Nanobody mutations against a bacterial VOC family protein

The nanobody covered a highly charged surface of its target, a bacterial VOC family protein: a helix rich in arginine and glutamate, the loop that follows it, and the end of a second helix. All structures, gains, losses and neutral effects described here were estimated by computation, and none was measured.

Target sequence: MNGSQDQSEQSPITNVLAVVCVTDVERARGWYERALGRPVDREPMEGCLEWQLGDGGGLQVIADPEHAGHGMVTLGVDDIDAHVAVLRGRGLEVDGTHEGDMPEGATIRIAQLRDPDGNLVTFGEEPQTRPDSHQRTKAD

Starting nanobody: QVQLVESGGGLVQAGGSLRLSCAASGFTFNPYILAWYRQAPGKEREWVAAIYVEDEEIKYADSVKGRFTISRDNAKNTVYLQMNSLKPEDTAVYYCYVYDDKSYWGQGTQVTVSA

Backbone model:
């Protein structure tokens, strides 16, 4: 009977949370709500803001002035041009998009922001697979 | 100094309605977010409704969609939450929230929905 064994072969780890440290969570709250396009999902303890993103992942923003500003997080989006337009419409400064090469000749497009403490937030769009792609791999 | 004062809370029977108001004073002219949060006893504070002012997008928590409406009156510097079809699980302290490069919170107003 292989059904139970198939379930038992899954990783026992069920969740991952990225953490960025900030000097003041109340200053960071609206910045991240604007950047992520969704309100805070949980505040599991004082000084901790949590967003639940995608299937089983998330981001915590925590008050830790000693470690503030040293975080780096990459978040996947389906349409980076649309997301960048939303970010700019909300008054966030985005460094713009640029391309990175991937194996198989595809490119990844990214856009980057710094939060108020200097943490680096990167949004990335995985390349689309199309039968007759006319999309250029080097965007503007 | 920014002050946010909520009003309009109270006791109401299930199925009833309440309208919360949040008057802002000392408010800077261009907030980025206007919102309502709530906190029930023994639970985490949770988001209820928000206006993203710059692009005028309005979002609601799934638990209140179709029942609650957030709005604002810029001439009065006031944010509203119209709460209809209230349920006992809506019982909480409701907080006004304004974001303008930092967070400002009201003191909260109690809403109690009896079965």
């Amino acid at each position: 009977m292989n059904g139970s064994q198939d379930q038992s072969e899954q990783s026992p780890i069920t969740n991952v949370l990225a953490v960025v440290c900030v000097t003041d969570v109340e200053r960071a709250r609206g910045w991240y709500e604007r950047a992520l396009g969704r309100p805070v999902d949980r505040e599991p303890m004082e000084g901790c803001l949590e967003w639940q993103l995608g299937d089983g992942g998330g981001l915590q923003v925590i008050a830790d002035p000693e470690h503030a500003g040293h975080g780096m997080v990459t978040l996947g989006v389906d349409d980076i041009d649309a997301h960048v337009a939303v970010l700019r419409g909300r008054g966030l400064e985005v460094d713009g998009t640029h391309e990175g090469d991937m194996p198989e000749g595809a490119t990844i497009r990214i856009a980057q922001l710094r939060d108020p403490d200097g943490n680096l937030v990167t949004f990335g769009e995985e390349p689309q697979t199309r039968p007759d792609s006319h999309q250029r791999t080097k965007a503007d | 100094q920014v002050q946010l004062v909520e009003s309009g809370g109270g006791l109401v029977q299930a199925g009833g309605s309440l309208r919360l108001s949040c008057a802002a004073s000392g408010f800077t002219f261009n907030p980025y977010i206007l919102a309502w949060y709530r906190q029930a006893p023994g639970k985490e504070r949770e988001w209820v409704a928000a206006i993203y002012v710059e692009d005028e997008e309005i979002k609601y928590a799934d638990s209140v969609k179709g029942r609650f409406t957030i709005s604002r009156d810029n001439a009065k510097n006031t944010v509203y939450l119209q709460m209809n079809s209230l349920k006992p699980e809506d019982t909480a302290v409701y907080y006004c929230y304004v974001y303008d490069d930092k967070s400002y919170w009201g003191q909260g107003t109690q809403v109690t929905v009896s079965a």

Residues are numbered sequentially along each chain, not by an antibody scheme, and belong to the nanobody unless marked as the target's. In the starting model, CDR1 and CDR3 lay along the target's first helix, from E26 to R34. CDR2 reached toward target R90 on the second helix, while framework residues met the target loop from P39 to E43. Each mutant was made from the best design so far, the incumbent, and compared with it.

Mutant 1. Y97→W/Y99→I changed two CDR3 tyrosines. Y97 had rested against target R29, and Y99 had packed on target R27 and G30 while hydrogen bonding to the backbone of target R27 and W31. The pair was computed to be unfavorable, and the starting design stayed. No reliable pose emerged. Neither replacement has a hydroxyl and both differ from tyrosine in shape, so either could have spoiled the fit.

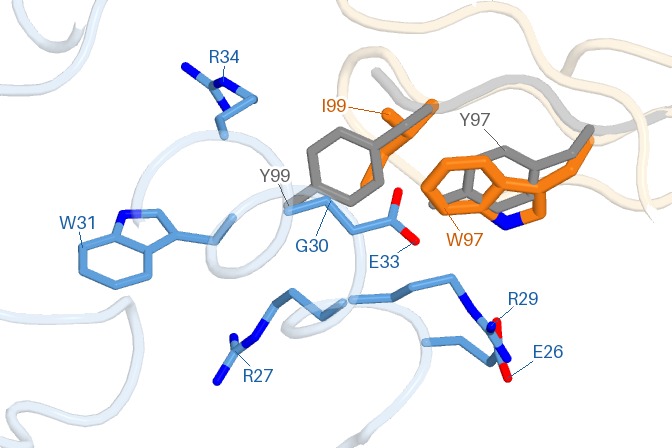
Y97→W and Y99→I laid onto the incumbent's pose near target R27, R29 and G30, with old side chains gray, new ones orange and target residues blue. Only one of the repeated predictions is pictured each time, with dashes for its possible hydrogen bonds; the description keeps to bonds found in a majority of the models.

Mutant 2. In Y32→D/Y99→S/S103→A, the residues replaced were Y32, which lay against target R34, Y99, which lay on target R27 and G30, and S103, which made several hydrogen bonds to target E26. Predicted binding was reduced. The mutant could not be placed with confidence, so there were no contacts to explain the loss.

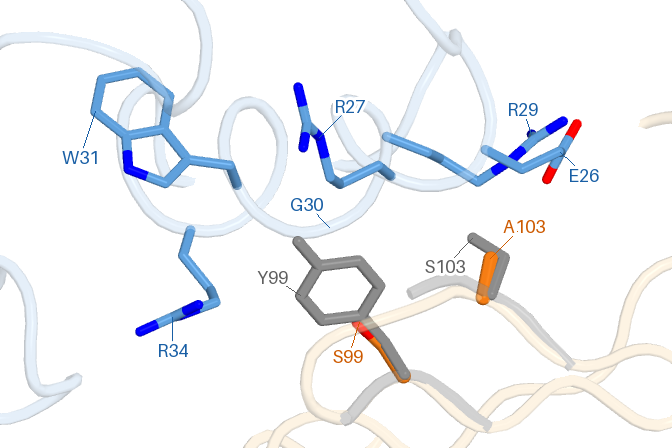
Y99→S and S103→A laid onto the incumbent's pose beside target E26, R27 and G30.

Mutant 3. Y32→D/D55→N/K102→R touched all three CDRs. Y32 had packed on target R34, D55 had formed a salt bridge with target R90, and K102 had only grazed target E26 and R27. The result was a large predicted gain, and this mutant became the incumbent. D32 added a salt bridge to its packing on target R34. R102 paired with target D24 and lay along target E26 and R27. N55 gave up the salt bridge but settled against target G89 with a backbone-to-backbone hydrogen bond. Better placement of charge was a plausible cause, though no single mutation could be credited.

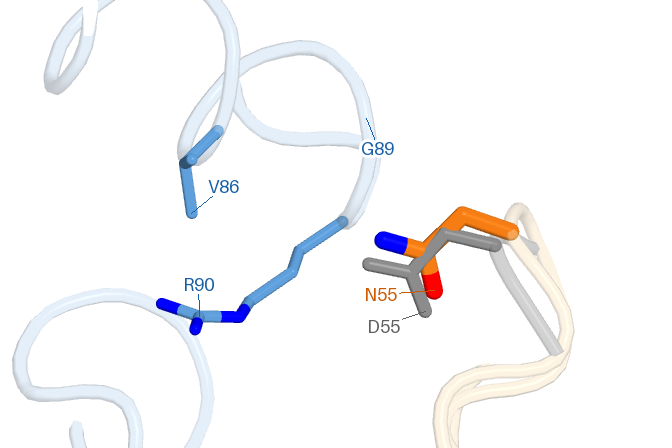
D55→N with target V86, G89 and R90.

Mutant 4. D32→Y/Y52→P/D101→S replaced the aspartate paired with target R34, a tyrosine that packed on that arginine and hydrogen bonded to the backbone of target E33, and an aspartate at the fringe of target R27. The calculation strongly disfavored the set and gave no dependable pose. Both contacts with target R34 were altered at once, and proline may also have distorted CDR2.

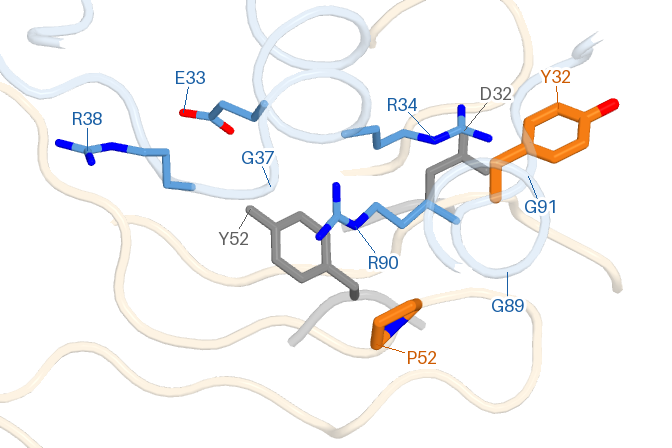
Y52→P and D32→Y near target E33, R34 and R90.

Mutant 5. F29→S/Y52→F combined a CDR1 position that had no steady target contact with removal of the hydroxyl from Y52, which had bonded to the backbone of target E33 and packed on target R34. The modelled interface improved, and both mutations were carried forward. F52 packed against target E33, R34, G37 and R90, while S29 stayed off the target. A50 also reached target P39 and Y97 met target E33, although K59 lost a hydrogen bond to target G37. The ring probably seated better without its hydroxyl, but an indirect effect of S29 could not be excluded.

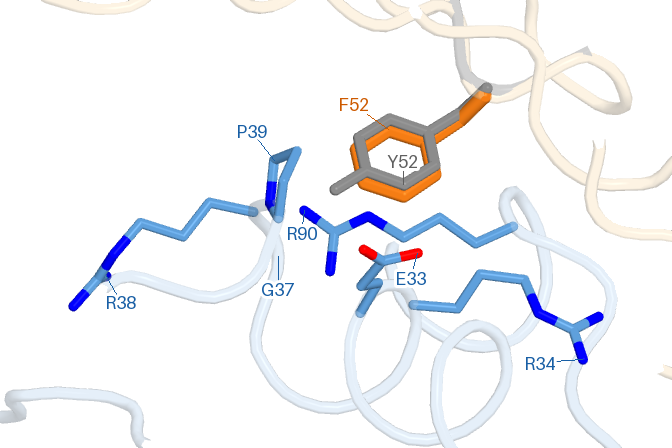
Y52→F among target E33, R34, G37 and R90.

Mutant 6. A50→I/Y99→R enlarged the alanine touching target P39 and put a positive charge in place of the tyrosine on target R27 and G30. A large predicted loss followed. I50 still packed on target P39, and R99 formed a salt bridge with target E26 but sat close to the like charge of target R29. D32 lost its packing on target R34, and N55 its backbone bond to target G89. Repulsion or crowding may have outweighed the new ion pair.

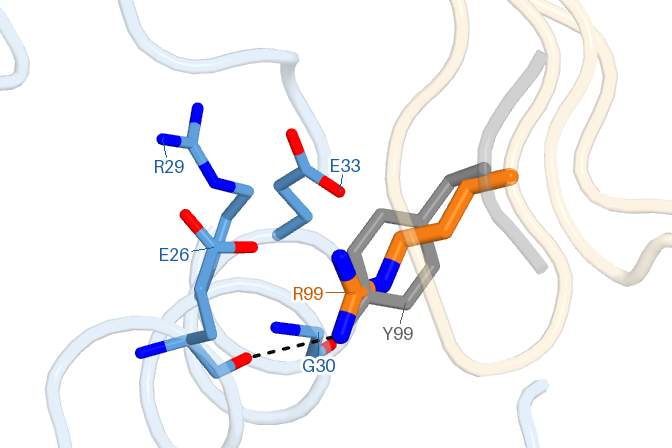
Y99→R near target E26, R29 and G30, with the old binder laid onto the new pose.

Mutant 7. I33→Y/Y99→W/S103→W placed larger aromatics along the target's first helix, where I33 had touched G30, E33 and R34, Y99 had covered R27 and G30, and S103 had bonded to E26. This was computed to be highly unfavorable, and the pose became uncertain. The closely fitted helix face probably lacked room for so much bulk.

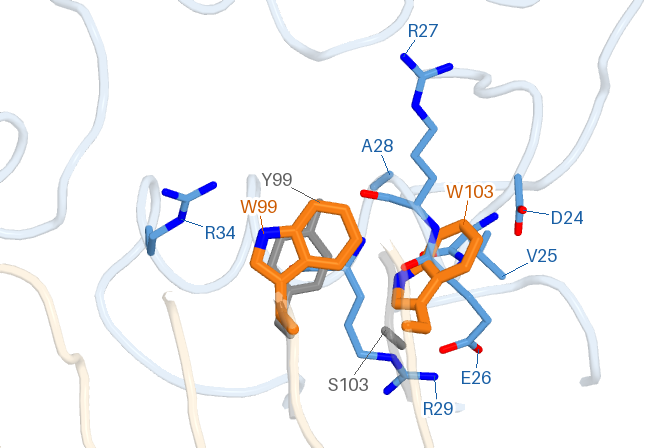
S103→W and Y99→W laid onto the incumbent's pose near target E26, R27 and R29.

Mutant 8. N55→D/Y99→S restored the aspartate where N55 had held target G89, and shortened the tyrosine lying on target R27 and G30. Predicted binding fell sharply. D55 regained its salt bridge with target R90 in place of the G89 contacts, and S99 hardly reached target G30. The R102 salt bridge to target D24 and the S103 backbone bond to target E26 also went. In this setting, serine seemed to supply nothing in exchange for the ring.

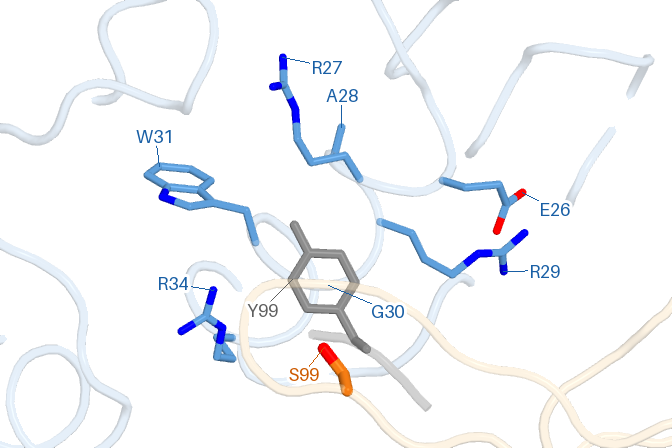
Y99→S beside target E26, R27 and G30.

Mutant 9. F52→I/E57→Q/D101→T altered the ring nestled among target E33, R34, G37 and R90, the glutamate paired with target R90, and an aspartate that brushed target R27. The modelled interface deteriorated greatly, leaving no trustworthy pose. Isoleucine lacks a flat face and glutamine a charge, so CDR2 may have lost two supports together.

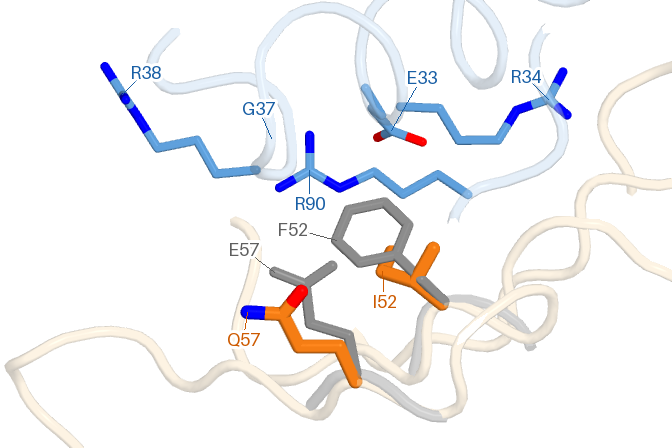
F52→I and E57→Q laid onto the incumbent's pose near target R34, G37 and R90.

Mutant 10. D32→M/Y99→F/R102→Q neutralized the salt-bridge partners of target R34 and D24, and removed the hydroxyl from Y99, which had bonded to the backbone of target R27. The calculation strongly disfavored it. M32 only skimmed target R34, F99 kept just the packing on target G30, and Q102 made no lasting contact. W47 gained a hydrogen bond to target D41, evidently too little to offset the missing polar contacts.

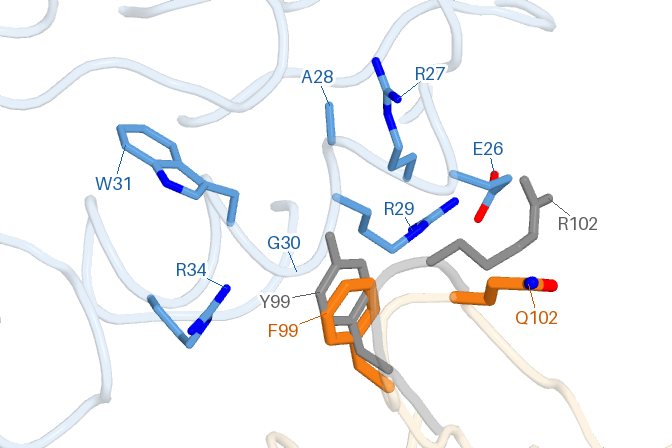
Y99→F and R102→Q near target E26, R27 and G30.

Mutant 11. N55→L/E57→G/D101→W changed the asparagine on target G89, the glutamate paired with target R90, and the aspartate at the edge of target R27. The predicted loss was large, and no convincing pose was found. Removing polar side chains from the tip of CDR2 was one possible cause, and the bulky tryptophan in CDR3 another.

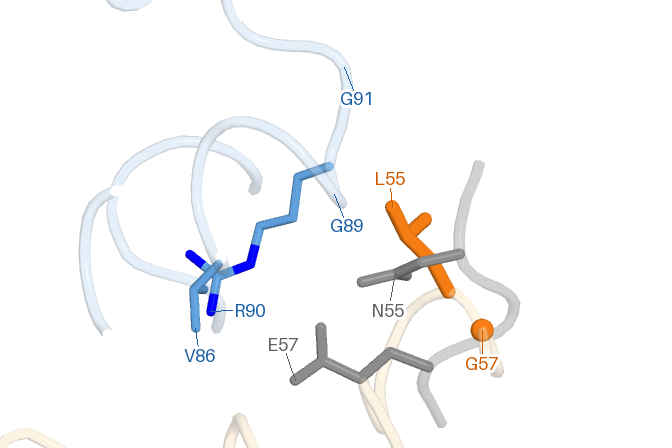
N55→L and E57→G with target V86, G89 and R90.

Mutant 12. Y99→S/D100→S/S103→A trimmed CDR3. Y99 had packed on target R27 and G30, D100 had made no steady contact, and S103 had hydrogen bonded to target E26. Predicted binding was improved, and the mutant took over as incumbent. S99 bonded to target E33, and A103 packed on target R29 while its backbone bonded to target E26. S100 remained off the target. Y37 traded target E33 for the backbone of target V40, W47 bonded to target D41, and I33 let go of target G30 and R34. A smaller CDR3 may have let the framework settle onto the target loop. Because Y99→S had accompanied losses in mutants 2 and 8, and S103→A in mutant 2, their value appeared to depend on the surrounding residues.

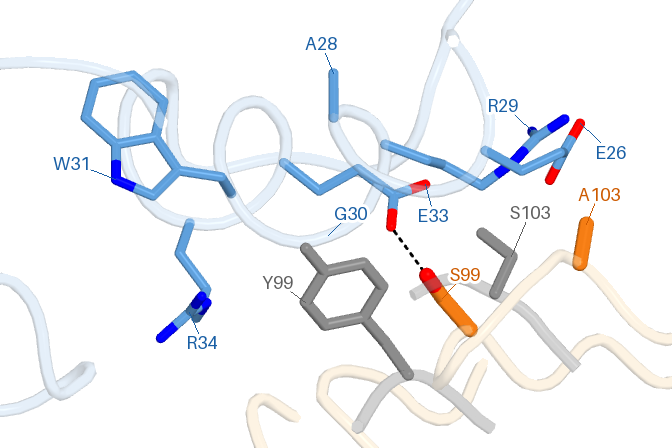
Y99→S and S103→A with target E26, R29 and E33.

Mutant 13. D32→N/I33→T/A50→T put neutral polar residues in place of the partner of target R34, the isoleucine on target E33 and the alanine on target P39. The modelled interface deteriorated markedly. T33 hydrogen bonded to target E33 and T50 stayed on target P39, but N32 lost steady contact. The W47 bond to target D41 and the F52 packing on target E33 disappeared too. Asparagine is about the size of aspartate, which suggested that charge mattered at position 32.

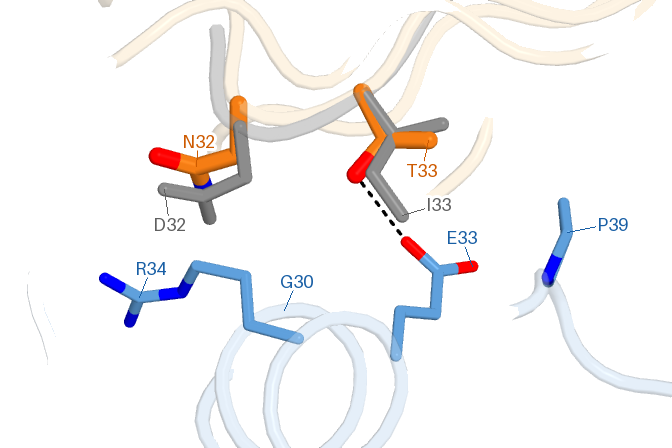
I33→T and D32→N near target G30, E33 and R34.

Mutant 14. V53→T/S99→G changed a valine with no steady target contact and the serine bonded to target E33. It was computed to be unfavorable. Neither new residue engaged the target, and D32 lost its salt bridge with target R34, although I33 reached target P39. The missing serine hydroxyl, or extra flexibility from glycine, may have loosened the hold on the helix.

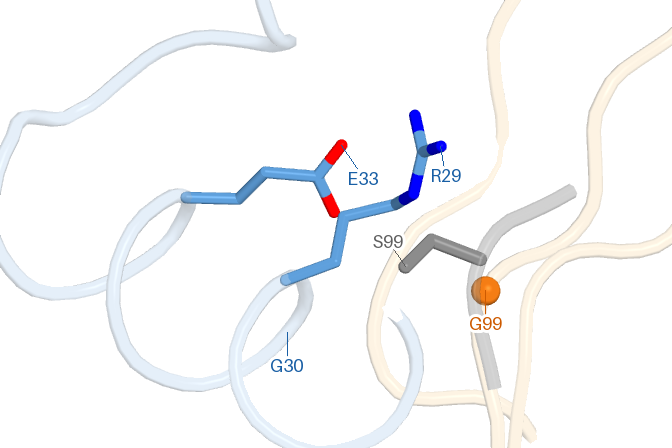
S99→G with target R29, G30 and E33.

Mutant 15. K59→P/R102→V removed a lysine close to the like charge of target R90 and the arginine packed on target E26. The outcome was a predicted loss. P59 made only glancing contact with target G37, and V102 made no steady contact. N55 and A103 lost their hydrogen bonds to target G89 and E26. Any relief of repulsion was apparently outweighed, perhaps by proline straining its strand or by valine's short reach.

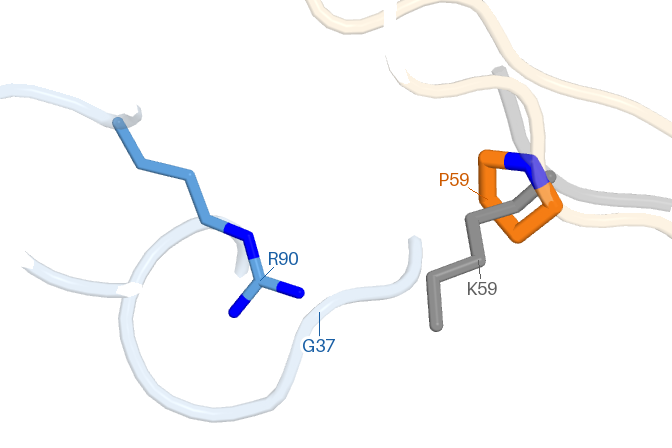
K59→P beside target G37 and R90.

Mutant 16. K59→W/Y97→H/R102→Q replaced the lysine near target R90, the tyrosine that packed on and hydrogen bonded to target E33, and the arginine on target E26. Predicted binding was greatly reduced. W59 packed on target P39, but H97 and Q102 scarcely reached the helix. Y37 returned to target E33 from the loop, and W47 released target D41. The shorter histidine probably could not stand in for tyrosine, and W59 may have crowded the loop.

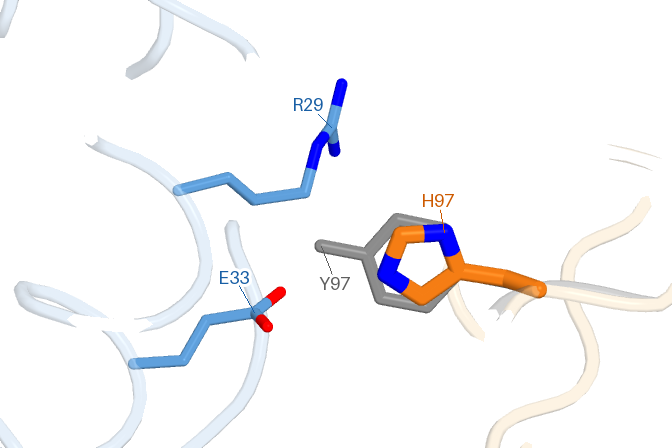
Y97→H near target R29 and E33, with the old binder laid onto the new pose.

Mutant 17. A35→L/E57→L/D101→E changed two residues in faint contact, A35 with target P39 and D101 with target E26, along with the glutamate paired with target R90. The calculation disfavored this by a wide margin, and the pose shifted. L35 packed on target P39, while L57 and E101 held nothing. Y37 and W47 lost their bonds to target V40 and D41, and E44 gained contacts with target E43. Leucine may have wedged the framework off its seat just as the salt bridge was removed.

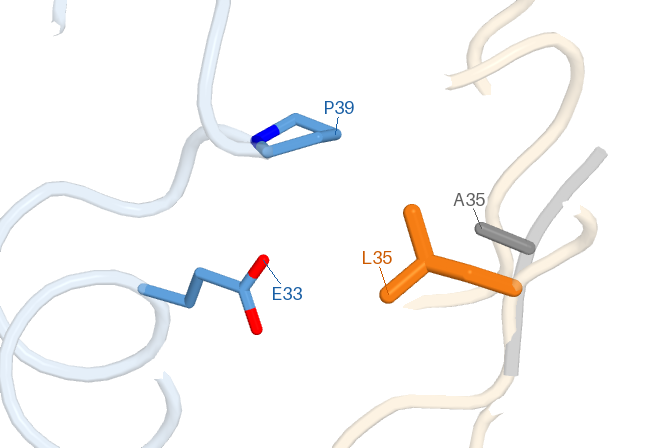
A35→L with target E33 and P39.

Mutant 18. F52→E/E57→Q/A103→Y replaced the ring between target R34 and R90, the glutamate paired with target R90, and the alanine against target E26 and R29. A large predicted loss resulted, with no credible pose. Even between two arginines, glutamate may have been a poor substitute for ring packing, particularly with target E33 nearby. Tyrosine may also have been too large for position 103.

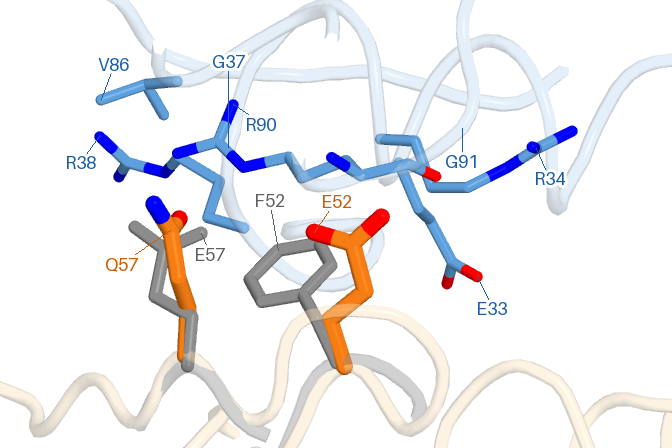
F52→E and E57→Q laid onto the incumbent's pose near target E33, R34 and R90.

The best design overall was mutant 12, which carried F29→S/Y32→D/Y52→F/D55→N/Y99→S/D100→S/K102→R/S103→A. Its interface was modelled with confidence, and its predicted binding was far better than that of the starting nanobody.

Final nanobody: QVQLVESGGGLVQAGGSLRLSCAASGFTSNPDILAWYRQAPGKEREWVAAIFVENEEIKYADSVKGRFTISRDNAKNTVYLQMNSLKPEDTAVYYCYVSSDRAYWGQGTQVTVSA

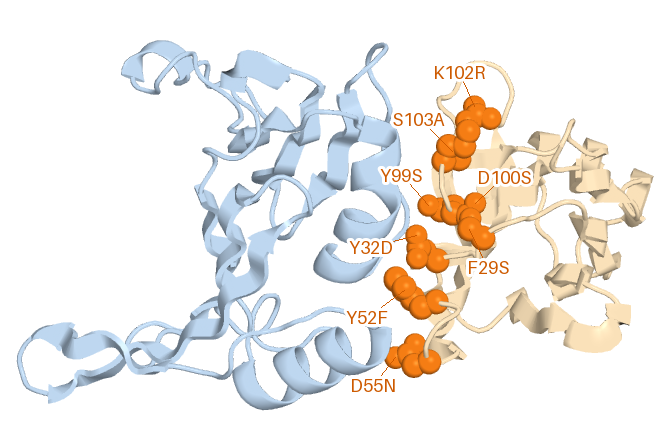
The whole final complex, with the target pale blue, the nanobody pale orange and side chains that differ from the start as orange spheres.

Mutations always came in groups, so preferences at single positions remained inferences. Along the target's first helix, the predictions favored an acid at position 32 for target R34, tyrosine at 97 and serine at 99 to hydrogen bond with target E33, and a long arginine at 102 against target E26. The small S99 and A103 were favored as a set with S100. Between the helices, the calculation preferred a nonpolar aromatic ring at 52, flanked by neutral N55 on target G89 and acidic E57 for target R90. On the target loop, it favored framework Y37 and W47 bonded to target V40 and D41, with alanines at 35 and 50 leaving room for target P39.

The predictions argued against neutralizing D32, E57 or R102, against proline at 52 or 59, and against added bulk facing the first helix or target P39. A new salt bridge or packing contact did not bring a predicted gain when contacts elsewhere on this surface were given up.